Mutating a minibinder against Emiliania huxleyi acylphosphatase

Target, acylphosphatase from Emiliania huxleyi: MSKATARLSRAHIFVSGRVQGVYYRDTTKAKGERLGLTGVAYNLADKRVEIVAEGPKAAIETLVEWCWKGPEGAHEVGFSNKLTRKRHVSGVEVRWELEEELGAAHQYAGFLNGGTKSS

Starting minibinder: SAERRREYRFLQRRLRQAREILARLEAGDVDGAKADKDRYNPDFLDRIPIEVYTPAMRRKAIRALVDLIDDAEEDIAELQ

This is the structural model for those sequences.
Amino acid sequence: MSKATARLSRAHIFVSGRVQGVYYRDTTKAKGERLGLTGVAYNLADKRVEIVAEGPKAAIETLVEWCWKGPEGAHEVGFSNKLTRKRHVSGVEVRWELEEELGAAHQYAGFLNGGTKSS
Amino acid sequence: SAERRREYRFLQRRLRQAREILARLEAGDVDGAKADKDRYNPDFLDRIPIEVYTPAMRRKAIRALVDLIDDAEEDIAELQ
């Protein structure tokens, strides 16, 4: 168990641009795992990617900064191929969620590629 | 390097998944292909229409999938 004062945060991150079919969800999973975060990345019907990330706020903020990167972000987690070179981010929006009931209330056991989210 | 080796193993895993989906489509097992795509969530196949209702739609999906597999094989070759 981490320190008793560790605070769990959860954020919903919405990424716009050429972010579907370019390994964005797979590289987000890799980045989240490296940051020690749990969560999920989904494709949305409107062509955005939604990321739900859980963990220390500072680590989630690092993930948000990374979300702006195109091919460079993929390269940071070891992906450099024809599809990652097409990736382009035009917007990142973050909606923070804080839970008053702290403890073992993680919603995700790891960081997942969630596929397409049902509307 | 360690990063190239990790990408190599990752792309090989995605290729195995894509080839399994392709084999199901070629055999006419559209439901199995859809189930595999939903289970694996292979990012690079996001644009392949897996809900195929006609033979023409199935042939188009097969061609698109073959093209993506060929591209991934080229990427793998460049990692070695």

However plausible they seem, the structures and binding effects described here are predictions, not measurements.

Trial 1. Phe44Met changes a binder loop residue whose ring rests against the target's Tyr23 and Leu83. The modelled interaction gets stronger, and the variant becomes the running best. Met44 keeps only the Tyr23 contact, while the binder's neighboring Asp43 gains a hydrogen bond to target Asn113. A flexible nonpolar chain may let the loop settle more comfortably than a rigid ring does.

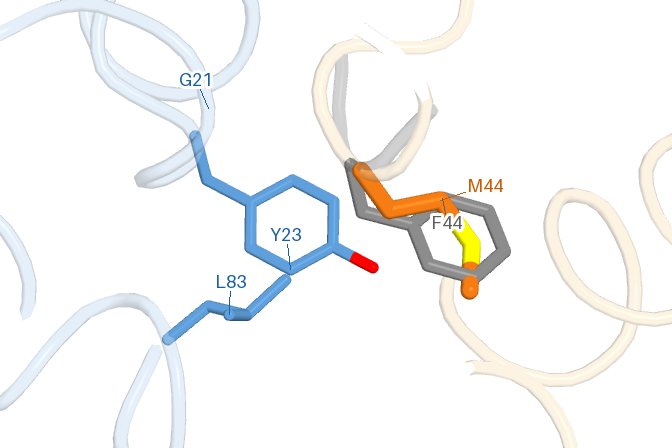
Phe44Met, with the old side chain in gray, the new one in orange, and target Gly21, Tyr23 and Leu83 in blue. Only one of the repeated predictions is pictured each time, with dashes for its possible hydrogen bonds; some don't hold up in repeat predictions, and the text doesn't count them.

Trial 2. Glu7Gln/Glu74Leu removes two negative charges from the binder. Glu7, in helix 1, lies against target Phe79 and hydrogen-bonds to the target's Asn81 and Ser80 backbone; Glu74, in helix 3, forms a salt bridge with target Lys82. The modelled interface deteriorates sharply, and both mutations are dropped. No reliable bound arrangement emerges. Leucine cannot form the salt bridge and glutamine is a weaker hydrogen-bond acceptor than glutamate, so either could be responsible.

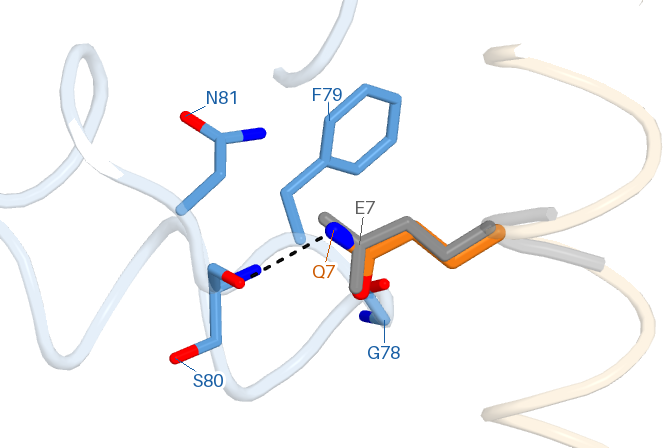
Glu7Gln beside target Gly78, Phe79, Ser80 and Asn81.

Trial 3. Arg14Ala/Met44Phe shortens a helix 1 arginine that pairs with target Asp26 and restores the ring where the binder's methionine meets target Tyr23. The pair is computed to be highly unfavorable, leaving the running best unchanged. The binder's placement becomes uncertain. Since this variant differs from the starting design only by Arg14Ala, the lost salt bridge probably matters at this stage.

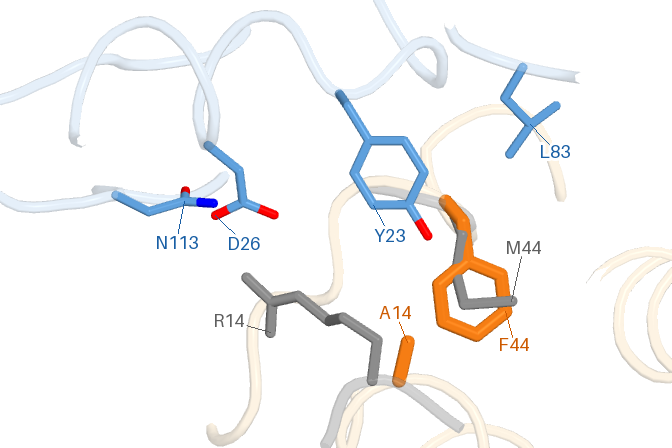
Arg14Ala/Met44Phe with target Tyr23, Asp26, Leu83 and Asn113.

Trial 4. Asp75Gly removes a helix 3 side chain that sits against target Asn81 and Lys82, engaging the lysine through both a salt bridge and a hydrogen bond to its backbone. The modelled interaction gets much weaker, so the aspartate stays. The variant has no dependable binding geometry. Glycine offers none of those side-chain contacts and may also loosen the helix.

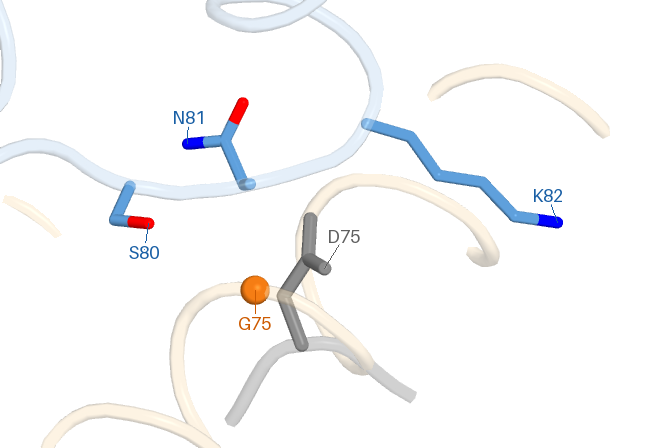
Asp75Gly near target Ser80, Asn81 and Lys82.

Trial 5. Glu7Asp keeps the charge but trims one methylene from the binder side chain that reaches target Phe79, Ser80 and Asn81. The change is computed to be strongly unfavorable and is discarded. The binder can no longer be positioned with confidence. Charge alone appears insufficient: the carboxylate probably needs glutamate's length to reach its partners.

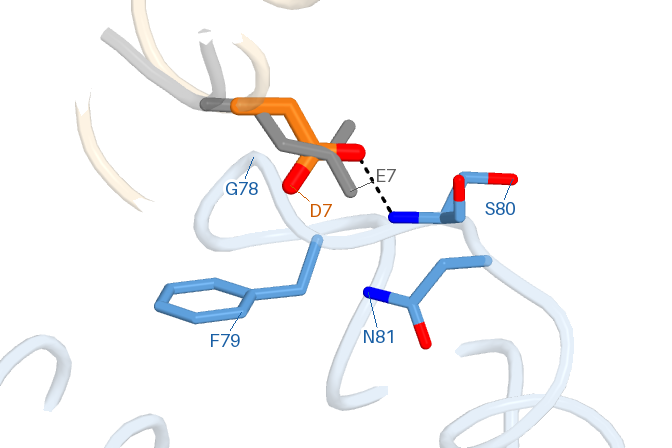
Glu7Asp alongside the target stretch from Gly78 to Asn81.

Trial 6. Glu7Ser puts a small hydroxyl side chain in place of the same glutamate, with its hydrogen bonds to target Ser80 and Asn81. The modelled interface deteriorates severely, and the running best stands. No trustworthy complex is predicted. Serine can form hydrogen bonds, but it is likely too short to make these or to cover target Phe79.

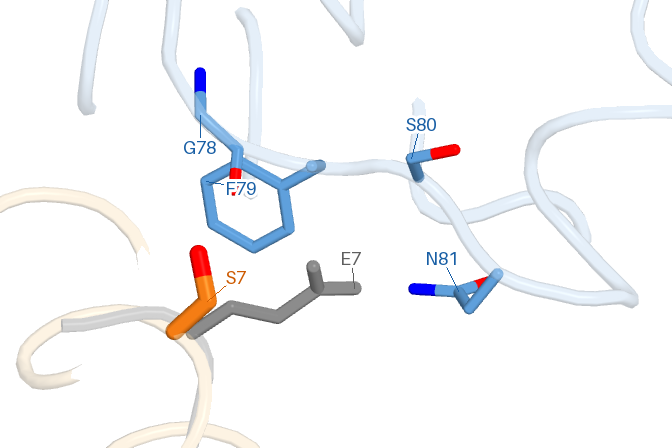
Glu7Ser overlaid on the earlier design's pose, near target Phe79, Ser80 and Asn81.

Trial 7. Glu7Tyr introduces an aromatic ring where the binder's glutamate lies along target Phe79 and bonds to the two residues that follow it. The result is a far weaker modelled interaction, and Glu7 is retained. How the variant would dock is unresolved. Together, the substitutions at this position suggest that the target loop needs both the reach and the carboxylate of glutamate.

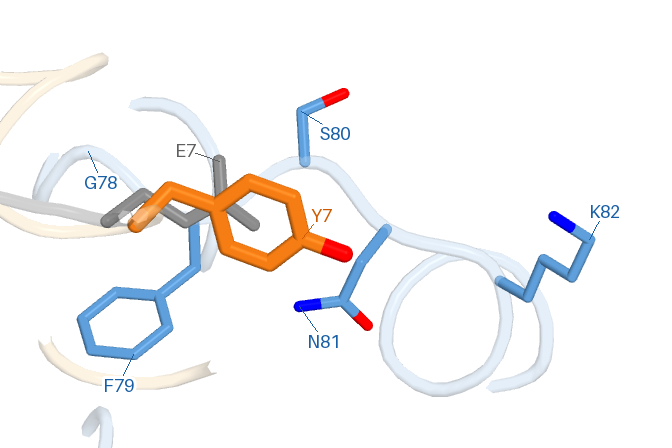
Glu7Tyr superimposed on the earlier design's pose, with target residues Gly78 through Lys82.

Trial 8. Phe10Leu/Asn41His alters two parts of the binder. Phe10, in helix 1, nestles among target Tyr23, Asp26 and Phe79, while the loop residue Asn41 touches target Gly115 and hydrogen-bonds through its own backbone to target Asn113. The combination is computed to be very unfavorable and is set aside. It yields no convincing pose. Leucine may underfill the aromatic site, or histidine may fit the loop poorly; this trial cannot separate the two.

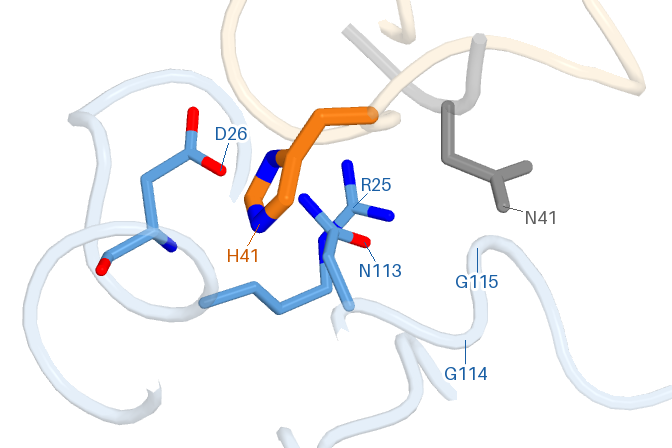
Asn41His placed on the earlier design's pose, among target Arg25, Asp26, Asn113, Gly114 and Gly115.

Trial 9. Phe10Leu/Glu78Phe replaces the binder ring that meets target Tyr23, Asp26 and Phe79, along with a helix 3 glutamate that only grazes target Lys82. The modelled interaction weakens greatly, and neither mutation is kept. The new contacts cannot be assigned reliably. Phe10Leu is common to this trial and the previous one, which points toward a need for the ring, although it has not been tested alone.

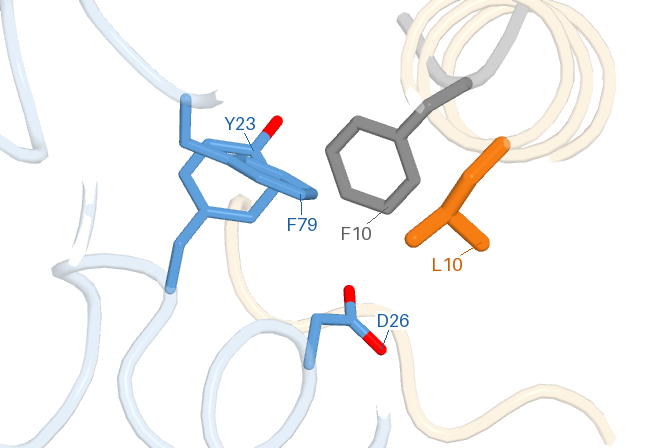
Phe10Leu with target Tyr23, Asp26 and Phe79.

Trial 10. Arg14Tyr/Asp75Arg changes two salt-bridging binder residues: Arg14 pairs with target Asp26, and Asp75 pairs with target Lys82 while touching the adjacent Asn81. A large deterioration of the modelled interface follows, so the running best is unchanged. The binder finds no well-defined position. Both original ion pairs become impossible, and an arginine facing Lys82 would probably add repulsion.

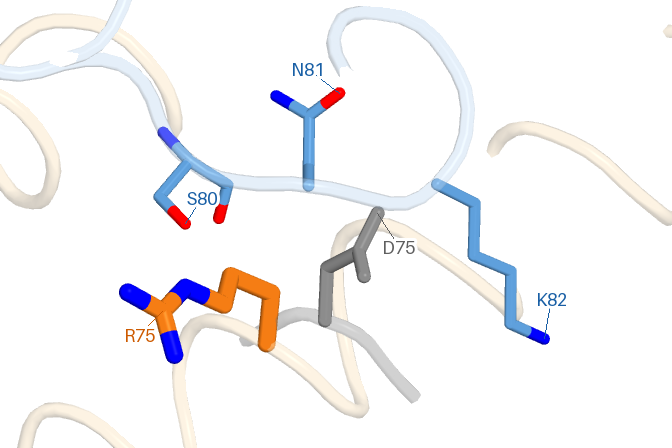
Asp75Arg beside target Ser80, Asn81 and Lys82.

Trial 11. Asp38Glu/Pro42Leu changes a helix 2 residue with no consistent target contact and a binder loop proline that brushes target Arg25. The modelled interface improves, and both mutations join Met44 in the running best. Neither new side chain adds a contact, but nearby binder residues change theirs. Asn41 gains side-chain hydrogen bonds to target Arg25 and Asn113, giving up its own backbone bond to Asn113 and its contact with target Gly115. The binder's Asp43 loses a bond to the backbone of target Tyr24. Removing proline may free the loop to reorient Asn41, though a contribution from Glu38 cannot be excluded.

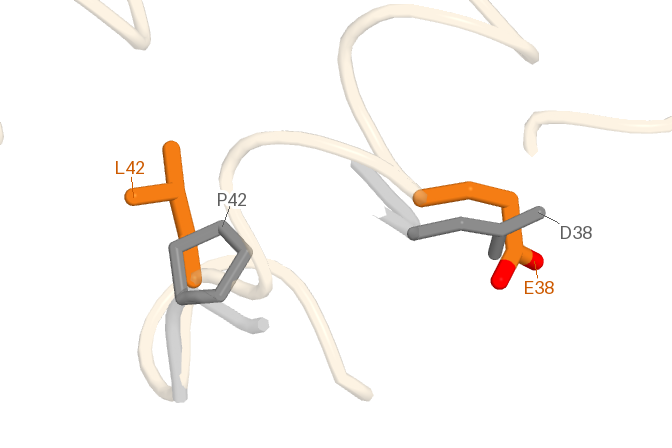
Asp38Glu/Pro42Leu, with no target residue near enough to be drawn.

Trial 12. Leu42Met/Asp43Glu alters adjacent binder loop residues. Leu42 skims target Arg25; Asp43 lies against target Tyr23, forms a salt bridge with Arg25, and hydrogen-bonds to the backbone of the like-charged target Asp26. The modelled interaction gets weaker, and the pair is dropped. Glu43 keeps the salt bridge and bonds to the target backbone all the way from Tyr23 to Asp26, but Met42 makes no lasting contact and the binder's Asp46 loses touch with target Gln20. These contacts do not readily explain the decline, though the longer acid might displace the loop.

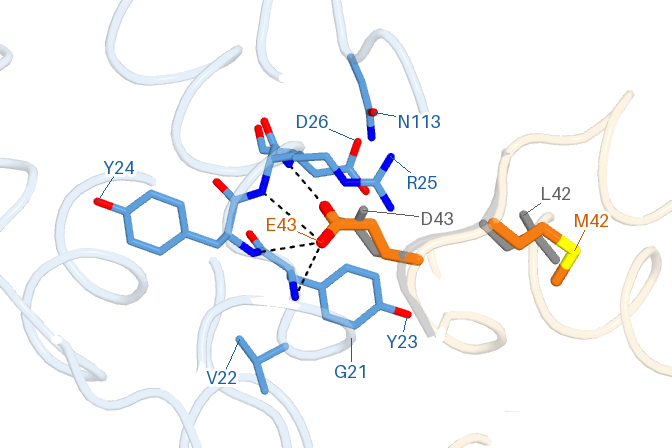
Leu42Met/Asp43Glu with target residues Gly21 through Asp26 and Asn113.

Trial 13. Leu11Ile/Asn41Ala changes a helix 1 leucine resting on target Tyr23 and the binder asparagine that hydrogen-bonds to target Arg25 and Asn113. This pair is computed to be strongly unfavorable and is not carried forward. Ile11 still meets Tyr23, whereas Ala41 holds Asn113 only through its own backbone. New bonds from the binder's Asp43 to the backbone of target Tyr24 and Arg25 do not compensate. Loss of the asparagine's amide is the likelier cause, although isoleucine's branching may also suit the helix less well.

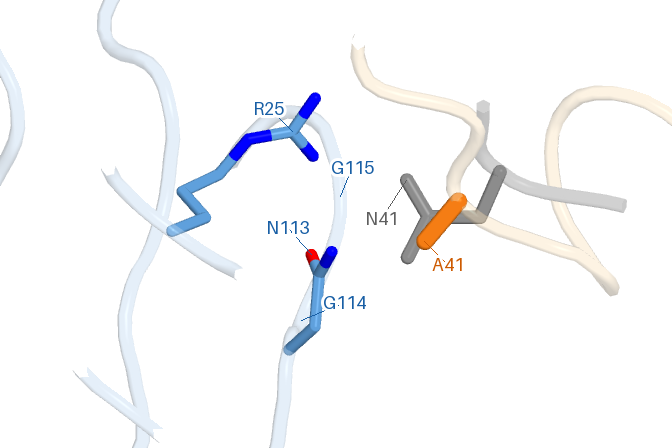
Asn41Ala near target Arg25, Asn113, Gly114 and Gly115.

Trial 14. Leu42Arg/Asp71Glu puts a positive charge at the binder loop position that lightly touches target Arg25 and lengthens a helix 3 acid lying against target Lys82. The modelled interface deteriorates badly, and the running best holds. The prediction settles on no reliable complex. Repulsion between the two arginines is one possible cause, and a poorer fit beside Lys82 is another.

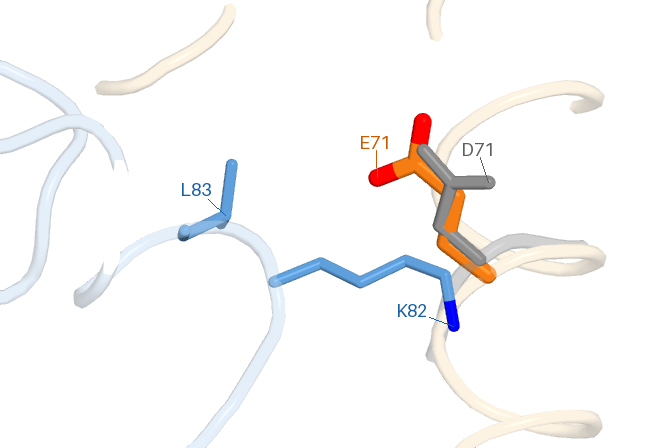
Asp71Glu overlaid on the earlier design's pose, next to target Lys82 and Leu83.

Trial 15. Arg6Ile/Glu74Lys affects binder helices 1 and 3. Arg6 hydrogen-bonds to the backbone of target Val77 while sitting near the like-charged target Arg34, and Glu74 lies against target Lys82 in a salt bridge. The modelled interaction becomes far weaker, so both mutations are discarded. The bound orientation is uncertain. Any relief of repulsion near Arg34 is probably outweighed by the lost hydrogen bond, the charge reversal opposite Lys82, or both.

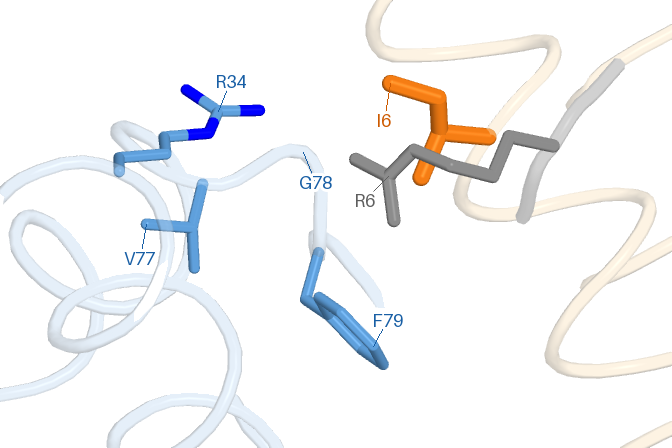
Arg6Ile with target Arg34, Val77, Gly78 and Phe79.

Trial 16. Glu3Asp/Arg47Asn shortens a helix 1 acid in marginal contact with target Gly78 and replaces a binder loop arginine that touches target Gly21 close to the target's Arg18. The pair is computed to be favorable and enters the running best. Asp3 now rests against Gly78, and Asn47 hydrogen-bonds to the backbone of target Gln20. Trading a likely repulsion for a hydrogen bond is a reasonable explanation, but the closer fit at Gly78 may share the credit.

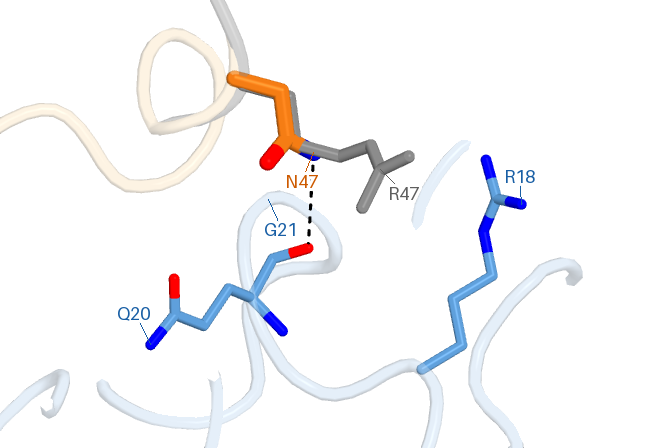
Arg47Asn beside target Arg18, Gln20 and Gly21.

Trial 17. Arg14Pro/Asp75Gln places proline in binder helix 1, where Arg14 now only just reaches target Asp26, and neutralizes the helix 3 acid that engages target Asn81 and Lys82. The modelled interface deteriorates greatly, and the variant is set aside. Pro14 has no persistent target contact, and Gln75 keeps only the one with Asn81. Elsewhere in the binder, Asp71 picks up a salt bridge to Lys82, but Glu7 loses its bond to Asn81, Phe10 parts from target Tyr23, and Asp46 from target Gln20. Proline may distort helix 1, while the result with Asp75Gly suggests that removing the acid is costly too.

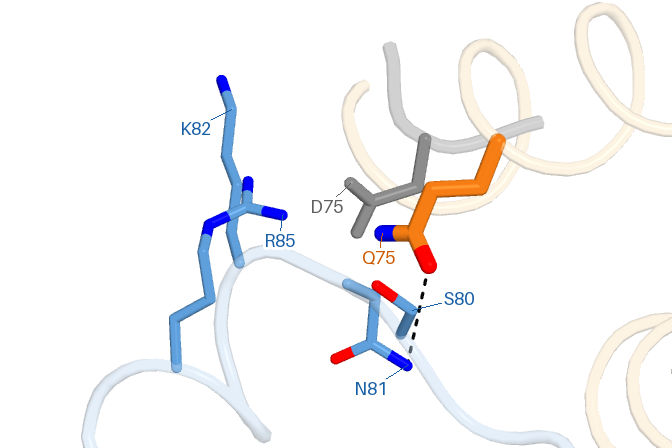
Asp75Gln with target Ser80, Asn81, Lys82 and Arg85.

The best design overall comes from trial 16 and carries Glu3Asp/Asp38Glu/Pro42Leu/Phe44Met/Arg47Asn. Its modelled interaction is much stronger than that of the starting design, and its interface is predicted with confidence.

Final minibinder: SADRRREYRFLQRRLRQAREILARLEAGDVDGAKADKERYNLDMLDNIPIEVYTPAMRRKAIRALVDLIDDAEEDIAELQ

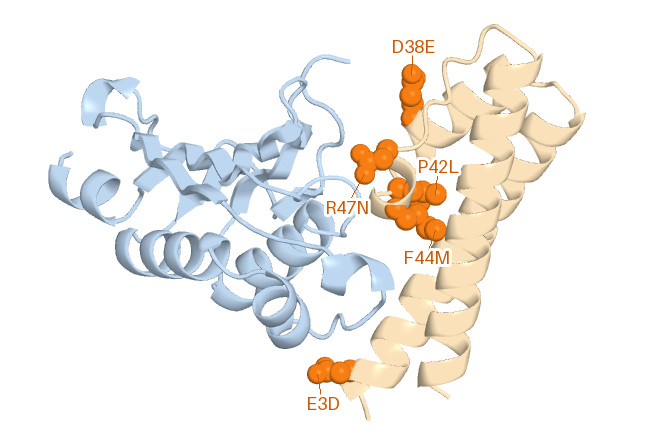
The whole final complex, with the target in pale blue, the binder in pale orange, and side chains that differ from the start as orange spheres.

Along the target's Gly78 to Lys82 stretch, the predictions favor acidic binder residues of the right length. The clearest cases, each tested by single mutations, are glutamate at position 7, reaching target Ser80 and Asn81, and aspartate at 75, holding target Lys82 with support from the binder's Asp71 and Glu74. Around target Tyr23 they favor a nonpolar binder patch of Phe10, Leu11 and Met44, with methionine preferred to phenylalanine at 44.

In the binder loop, the preferred design uses short polar side chains: Asn41 and Asp43 toward target Arg25 and Asn113, Asp46 toward target Gly21, Arg25 and Asn43, and a neutral Asn47 toward target Gln20. It also has Asp3, Glu38 and Leu42, although these, like Asn47, arrive in paired mutations and their separate contributions are unknown.

The predictions argue against replacing the binder's Glu7 or Asp75. On the less direct evidence of paired mutations, they also disfavor positive charges facing target Arg18, Arg25 or Lys82, loss of the binder's Phe10 ring or Asn41 amide, and replacement of its Arg14, whether by alanine, tyrosine or helix-breaking proline. Extra hydrogen bonds from binder position 43 to the target backbone do not by themselves signal a stronger modelled interaction.